The starting design is a 113-residue nanobody set against the probable Fe(2+)-trafficking protein of Pseudomonadota, where it spans a proline-rich loop, a helical face and a second loop.

The target sequence is: MSRTVFCRKHQQELEGLERPPFPGPAGEDVFNNISRQAWDEWTAHQTRLINEKRLNTMDKEARKYLTEQRTKFLSGDDYDKAEGYVPEKN

The starting nanobody is: QVQLVESGGGLVQPGRSLRLSCAASGYTFRNNIVAWYRQAPGKQRELVASILNPANINYADSVKGRFTISRDNGKNTVYLQMNSLKPEDTAVYYCNVDFSDYWGQGTQVTVSS

A model of the two together, with the target as the first chain:
Amino acid sequence: MSRTVFCRKHQQELEGLERPPFPGPAGEDVFNNISRQAWDEWTAHQTRLINEKRLNTMDKEARKYLTEQRTKFLSGDDYDKAEGYVPEKN
Amino acid sequence: QVQLVESGGGLVQPGRSLRLSCAASGYTFRNNIVAWYRQAPGKQRELVASILNPANINYADSVKGRFTISRDNGKNTVYLQMNSLKPEDTAVYYCNVDFSDYWGQGTQVTVSS
Repeated sequence: MSRTVFCRKHQQELEGLERPPFPGPAGEDVFNNISRQAWDEWTAHQTRLINEKRLNTMDKEARKYLTEQRTKFLSGDDYDKAEGYVPEKN
Repeated sequence: QVQLVESGGGLVQPGRSLRLSCAASGYTFRNNIVAWYRQAPGKQRELVASILNPANINYADSVKGRFTISRDNGKNTVYLQMNSLKPEDTAVYYCNVDFSDYWGQGTQVTVSS
């Protein structure tokens, strides 16, 4: 039986994650406030950013960039779009 | 409660191998970036290897060719195979998910004659 959260990204009650996606306060924030849908959209977007921008995670600036983009994406703020990405909504 | 448990460390002679494991308790890896860090006494924690998927793996120059990171989503576990170990590899090794600020206890690796 899945749980429901009020998704901060989509601003509605949606199916939540079964568990926090990673440990710590930030992971708990996602668990409590971000739907499964929004998290899955983020992980797909993150993969596209890494591939299309050829990010090297050993680079501190790349890690900072990804963390900042996650925050923007999940809060509904402007975020960088990956090359070739077409949002379902305009 | 979500925890990361590192294991597989030990005392070994130079030139030997160890395989570290990072097991998640209370959650399933879901396209997370998983990374291994290490911290020697008196030094800052440094990133050693990271994996998103087989096409997105990165290593620090100091370990390229010797260490291999891998993940087994079926076992919900990420590994660090450490070959040709050197005294300079002596450190506590930590796994980390999505570059979070959470750190477990780590697993000690000591490479000494």

All structures here are computed, and each effect on binding is a prediction drawn from the modelled interface, not a measurement. Residues are numbered sequentially along each chain, not by an antibody scheme.

The binder's V2, L4, Y27 and much of CDR3 gather around the target loop from R19 to P23. Binder N31, I33 and L52 rest on the helix bearing target T43, Q46 and T47. Binder S50 and N58 hydrogen-bond to target T57 in the second loop, while binder F99 lies against target T57 and R63. Each trial mutates the working design, the best so far, and only an improvement is carried forward.

Trial 1 introduces S50N, Y59D and F99E, and relative to the starting design, predicted binding deteriorates. In CDR2, N50 keeps a hydrogen bond to target T57 and adds one to its backbone, while position 59 still only grazes target M58. In CDR3, E99 forms a salt bridge with target R63 but leaves T57, and binder N58 stops packing against target N56. The new polar contacts may not repay the lost packing, though no single mutation can be blamed.

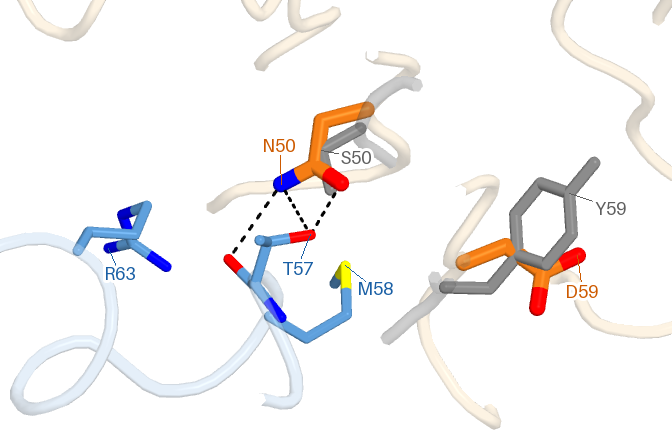
S50N and Y59D near target T57, M58 and R63, with old side chains in gray, new ones in orange and target residues in blue. In every panel, a dashed line is a polar contact in that particular model; the text follows the consensus of the predictions, so the two can differ.

As a result of N31I, Y59F and F99L in trial 2, computed affinity decreases. I31 rests on target T43 as the asparagine did, and F59 remains marginal. L99 keeps contact with target R63 but not T57, which also loses its hydrogen bond from binder N58. A looser hold on the second loop is a plausible cause.

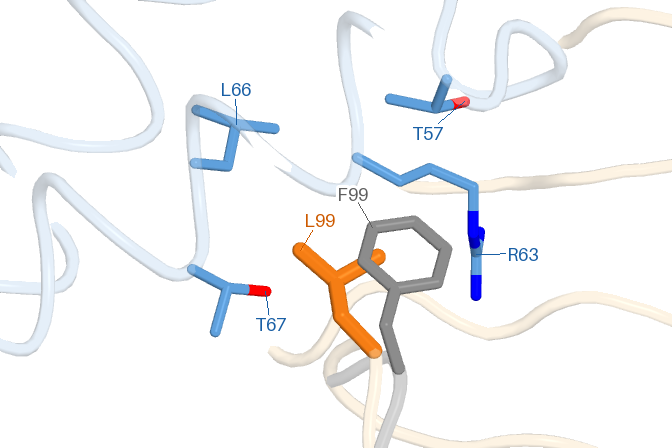
F99L among target T57, R63, L66 and T67.

Trial 3, R30S alone, is predicted to be about indistinguishable from the working design. In CDR1, R30 forms a salt bridge with target D40 but also sits near the positive charge of target R36. Serine makes no lasting contact, so attraction and repulsion disappear together and may roughly cancel. Binder Y27 and N58 gain contacts without a clear benefit, and R30 stays.

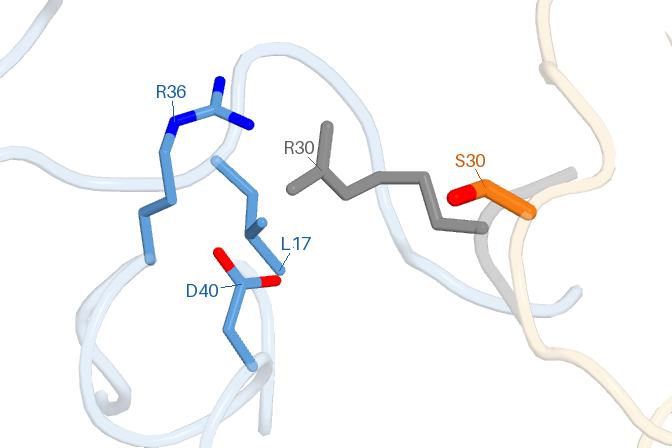
R30S beside target L17, R36 and D40.

In trial 4, the combination of I33L, F99E and Y102F weakens modelled affinity for the target. Position 33 moves from target Q46 to T57, E99 again gives up target T57 while pairing with R63, and F102 extends along target P23, G24 and P25. Meanwhile binder G26 loses its backbone hydrogen bond to target R19, and binder S100 leaves target F22. These scattered losses appear to outweigh the wider reach of F102.

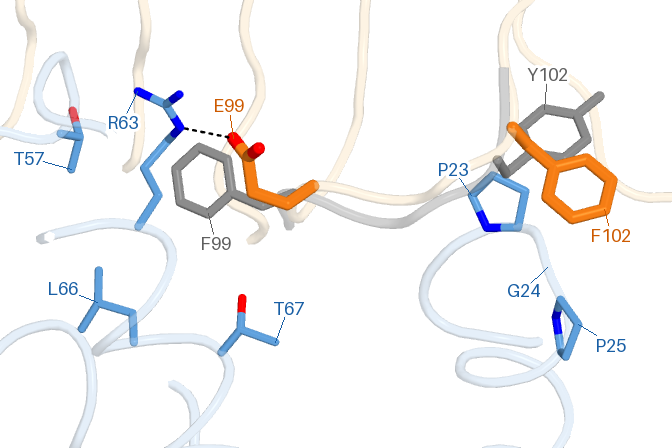
F99E and Y102F with target P23, G24, P25, T57 and R63.

If S100I is made, as in trial 5, binding is expected to be better. The CDR3 serine touches only target F22, whereas isoleucine covers both F22 and P23. An aromatic ring beside a proline presents a nonpolar surface, which a branched hydrocarbon probably buries more effectively than a small hydroxyl-bearing side chain. The gain belongs to this lone mutation, and S100I enters the working design.

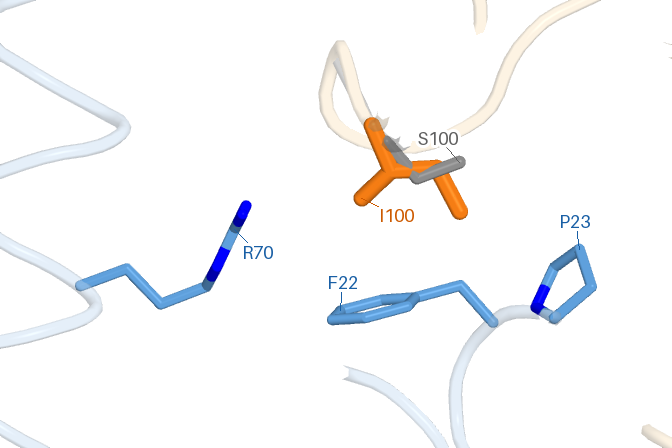
S100I with target F22, P23 and R70.

Trial 6 brings S50Y, D98L and F99Q, and predicted binding deteriorates sharply. In the working design, S50 hydrogen-bonds to target T57, D98 touches target F22 and bonds through its backbone to R70, and F99 lies on target T57 and R63. The mutant cannot be placed reliably, so its contacts are unknown. Disturbing all these attachments at once may be too much.

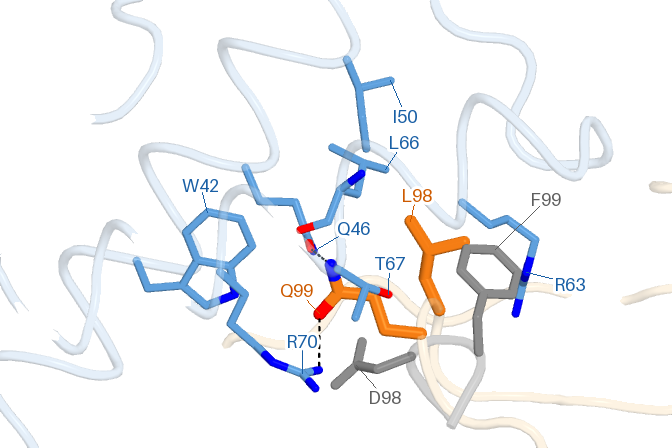
F99Q and D98L near target W42, Q46, R63 and R70.

With R30A, N32L and I100G in trial 7, computed affinity falls steeply. A30 removes the charge near target R36, and L32 trades a hydrogen bond to the backbone of target P21 for packing on P21 and W39. Glycine at 100 abandons target F22 and P23. Binder D98 gains a salt bridge to target R70 but loses its backbone bond there and its contact with F22. Stripping away the useful isoleucine is a likely contributor, though it is not tested alone.

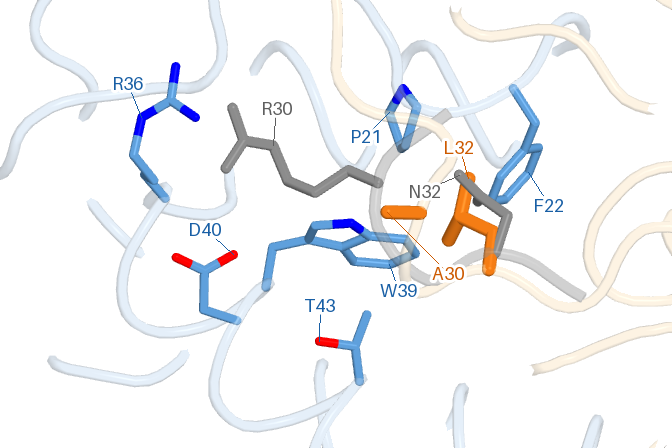
N32L and R30A near target P21, R36, W39 and D40.

Trial 8, combining R30Q, Y59A and Y102V, is predicted to bind more loosely than the working design. Q30 finds no stable partner, and A59 stays at the fringe of target M58. V102 retains target P23 but no longer reaches G24. Binder I100 also slips off P23, and binder D98 lets go of target F22 and R70, suggesting that CDR3 as a whole is less well seated.

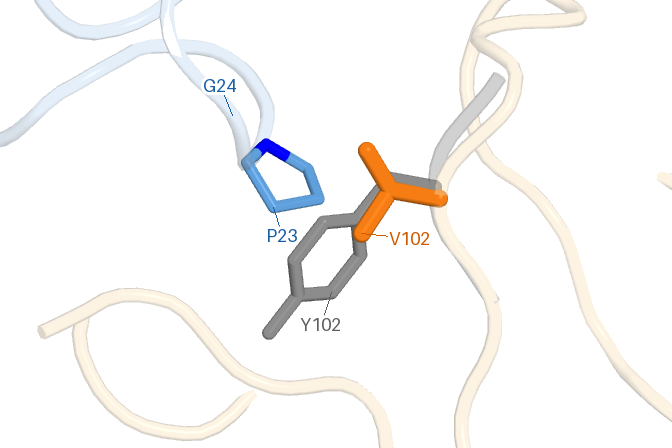
Y102V beside target P23 and G24.

In trial 9, the set N31G, D98I and I100S weakens predicted affinity. G31 replaces packing on target T43 with a backbone hydrogen bond to Q46. I98 turns from target F22 and R70 toward R63, and S100 touches only target P23. Since binder V97 also loses F22, the uncovering of that ring may matter more than the new contacts made by binder Y27, T28 and I33.

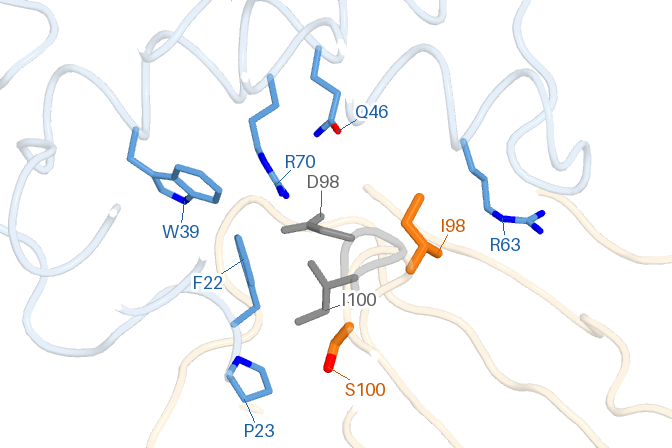
D98I and I100S with target F22, P23, R63 and R70.

If D98A, F99A and Y102A are made together, as in trial 10, binding is expected to be far poorer. The original residues reach target F22, P23, G24, T57, R63 and R70, and with them cut back to methyl groups no dependable complex emerges. This fits a central role for CDR3 without ranking the three positions.

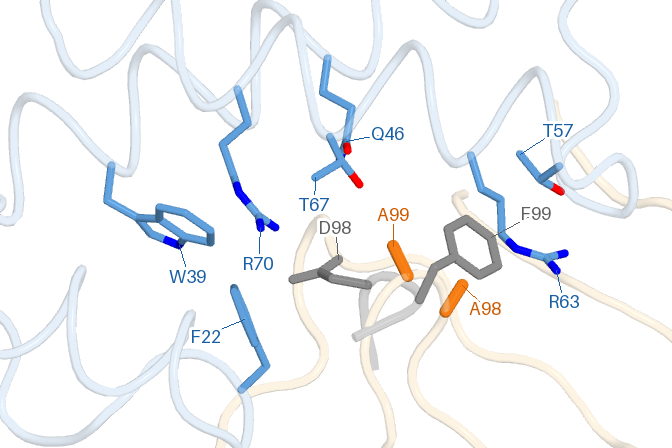
D98A and F99A near target F22, T57, R63 and R70.

Trial 11 isolates F99L, and relative to the working design, modelled binding deteriorates. Leucine keeps target R63 and exchanges T57 for L66. Farther away, binder V2 loses target P23, and binder N32 loses its hydrogen bond to the backbone of target P21. Leucine finds local partners, so its cost in this design may come from how the rest of the binder settles.

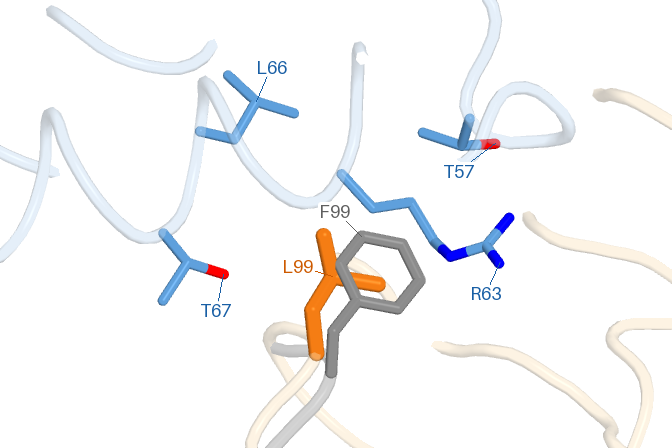
F99L with target T57, R63, L66 and T67.

As a result of Y102K in trial 12, predicted affinity decreases. Lysine lies along target P23 and G24 just as tyrosine does, but binder I100 loses P23, as it did in the trial containing V102. A broad ring at 102 may help support the neighboring packing in a way that a flexible, charged chain does not.

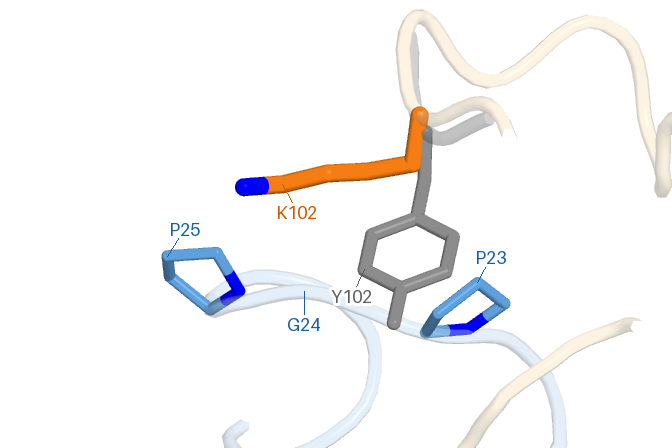
Y102K beside target P23, G24 and P25.

Trial 13, with N32L, Y59L and D98E, is predicted to bind more tightly than the working design. L32 gives up the hydrogen bond to target P21 and settles against W39, while L59 barely reaches target M58. E98 preserves the contact with target F22 and the backbone bond to R70, adding a salt bridge to R70 and a hydrogen bond to Q46. Glutamate's extra methylene plausibly brings the same charge within reach of both partners. The credit cannot be divided, and all three mutations join the working design.

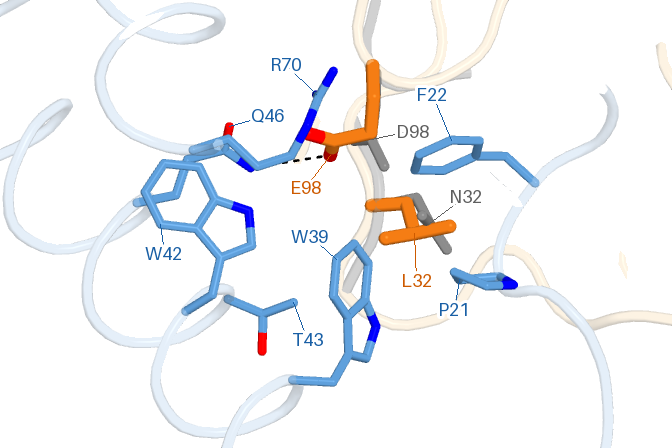
D98E and N32L among target P21, F22, W39, Q46 and R70.

In trial 14, the set G26L, Y27N and V97F leaves computed affinity about as it is. L26 touches target P21 in place of glycine's backbone bond to R19. N27 makes only glancing contacts where tyrosine lay across target R19, P21, F22 and P23, while F97 adds target P23 to F22. Gains and losses may balance, and the mutations are not retained.

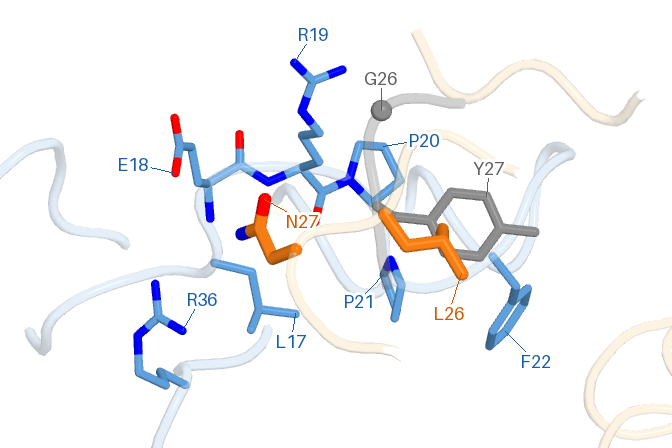
Y27N and G26L near target R19, P21 and F22, with the old binder laid onto the new pose.

If Y27S, F29L and F99L are made, as in trial 15, binding is expected to be better. S27 replaces tyrosine's broad contact with packing on target P21 and a hydrogen bond to its backbone. Position 29 has no persistent target contact before or after, and L99 again trades target T57 for L66. Binder L47 now reaches T57 and binder E98 bonds to target W42, although binder N31 leaves target T43. F99L was unfavorable alone, so either its companions outweigh it or the changed surroundings suit it. All three are carried forward.

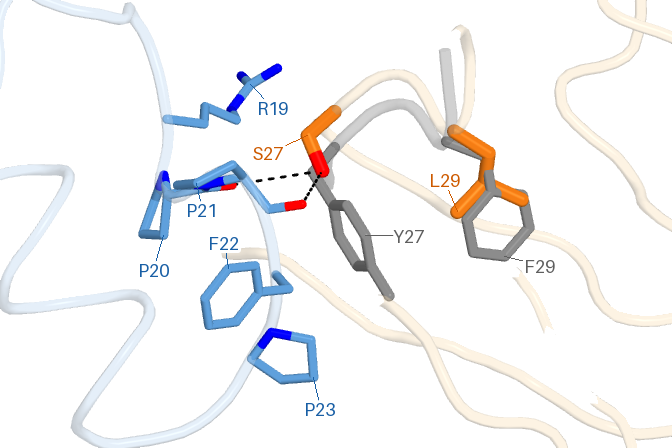
Y27S and F29L beside the target loop from R19 to P23.

Trial 16 introduces S50Y, V97F and E98Q, and predicted binding deteriorates greatly. No trustworthy arrangement remains from which to read new contacts. Glutamine removes the charge that paired with target R70, and tyrosine may crowd the place where serine bonded to target T57. Both trials containing S50Y end this way, but both also alter position 98, so the cause stays open.

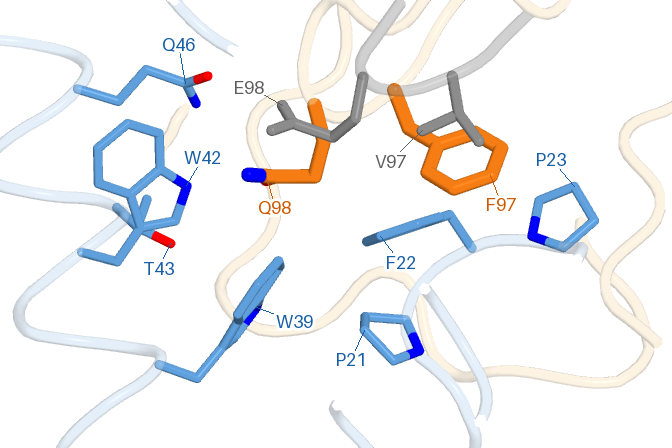
E98Q and V97F near target F22, P23, W42 and Q46.

As a result of L32I in trial 17, computed affinity drops markedly. Leucine contacts target W39, while isoleucine touches P21 and F22 as well. Binder R30 and N31 regain contacts, but binder S27, I33 and L47 lose packing on target P21, I50 and T57, respectively. Branching closer to the backbone may nudge CDR1 out of its fit. Touching more of the target is evidently no guarantee of a better prediction.

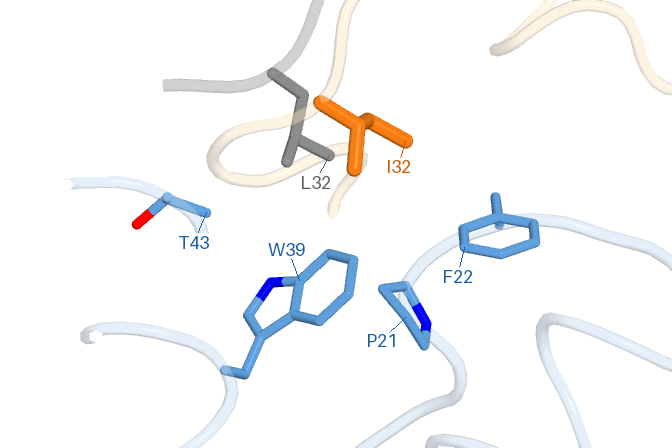
L32I with target P21, F22, W39 and T43.

Trial 18, S27H alone, is predicted to bind far more loosely than the working design. Serine sits against target P21 and bonds to its backbone, whereas the histidine variant has no reliable placement. Size alone is a poor explanation, because tyrosine occupied this position in earlier designs. The present arrangement may have come to depend on serine's short hydrogen bond.

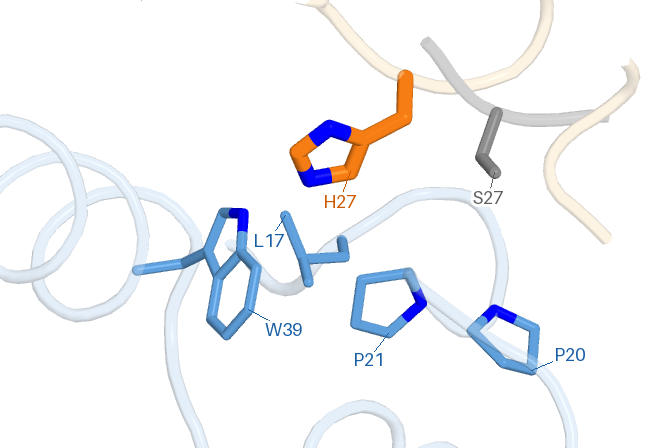
S27H near target L17, P20, P21 and W39.

In trial 19, E98S greatly weakens modelled affinity. Glutamate engages target F22, W42, Q46 and R70, while serine manages only a backbone hydrogen bond to Q46. The binder shifts, and its V2, S27 and I33 lose packing on target P20, P21 and Q46, respectively. The long acidic side chain therefore appears to anchor the whole orientation.

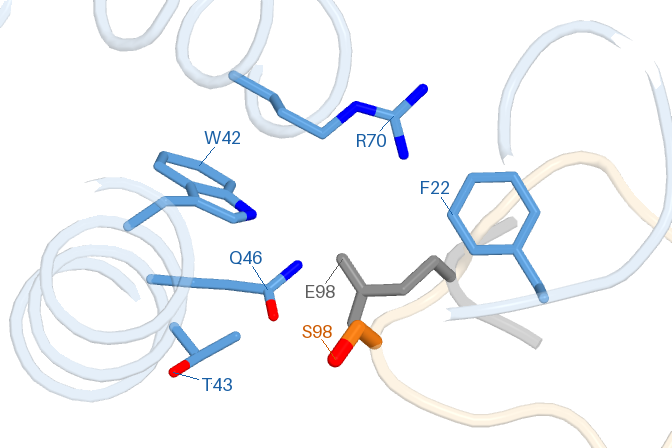
E98S among target F22, W42, Q46 and R70.

The best design overall is the one from trial 15, which carries Y27S, F29L, N32L, Y59L, D98E, F99L and S100I and is predicted to bind far better than the start.

Its sequence is: QVQLVESGGGLVQPGRSLRLSCAASGSTLRNLIVAWYRQAPGKQRELVASILNPANINLADSVKGRFTISRDNGKNTVYLQMNSLKPEDTAVYYCNVELIDYWGQGTQVTVSS

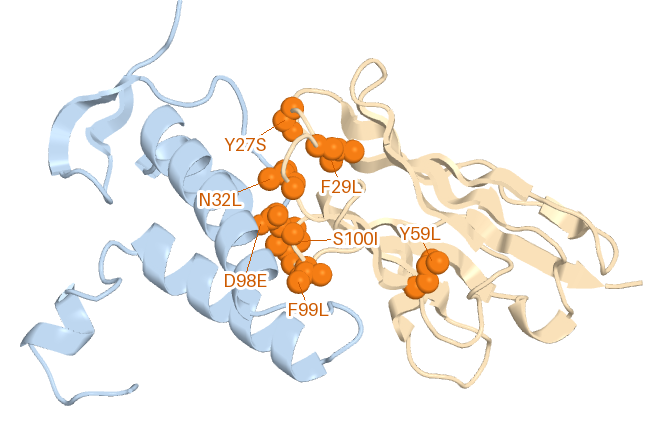
The whole final complex, with the target in pale blue, the binder in pale orange and side chains that differ from the start as orange spheres.

The predictions favor a binder that covers target F22 and P23 with nonpolar side chains and fixes a polar anchor beside them. Binder V97, I100 and Y102 supply the cover, helped by framework V2 and L4. Glutamate at binder position 98 supplies the anchor, reaching target W42, Q46 and R70. In CDR1, the favored pairing is serine at 27, bonded to the backbone of target P21, and leucine at 32, against target W39. Binder S50 and N58 keep compact hydrogen-bonding groups at target T57. Binder position 99 suits a hydrophobic residue against target R63, with leucine appearing in an improvement only alongside other mutations.

The predictions disfavor serine at binder position 98, isoleucine at 32, histidine at 27 and lysine at 102, each tested alone. Less directly, they argue against shrinking I100, putting a polar residue at 99 or placing tyrosine at 50. Binder positions 29, 30 and 59 make little or no lasting contact in the best design, and no trial shows that they carry the interface.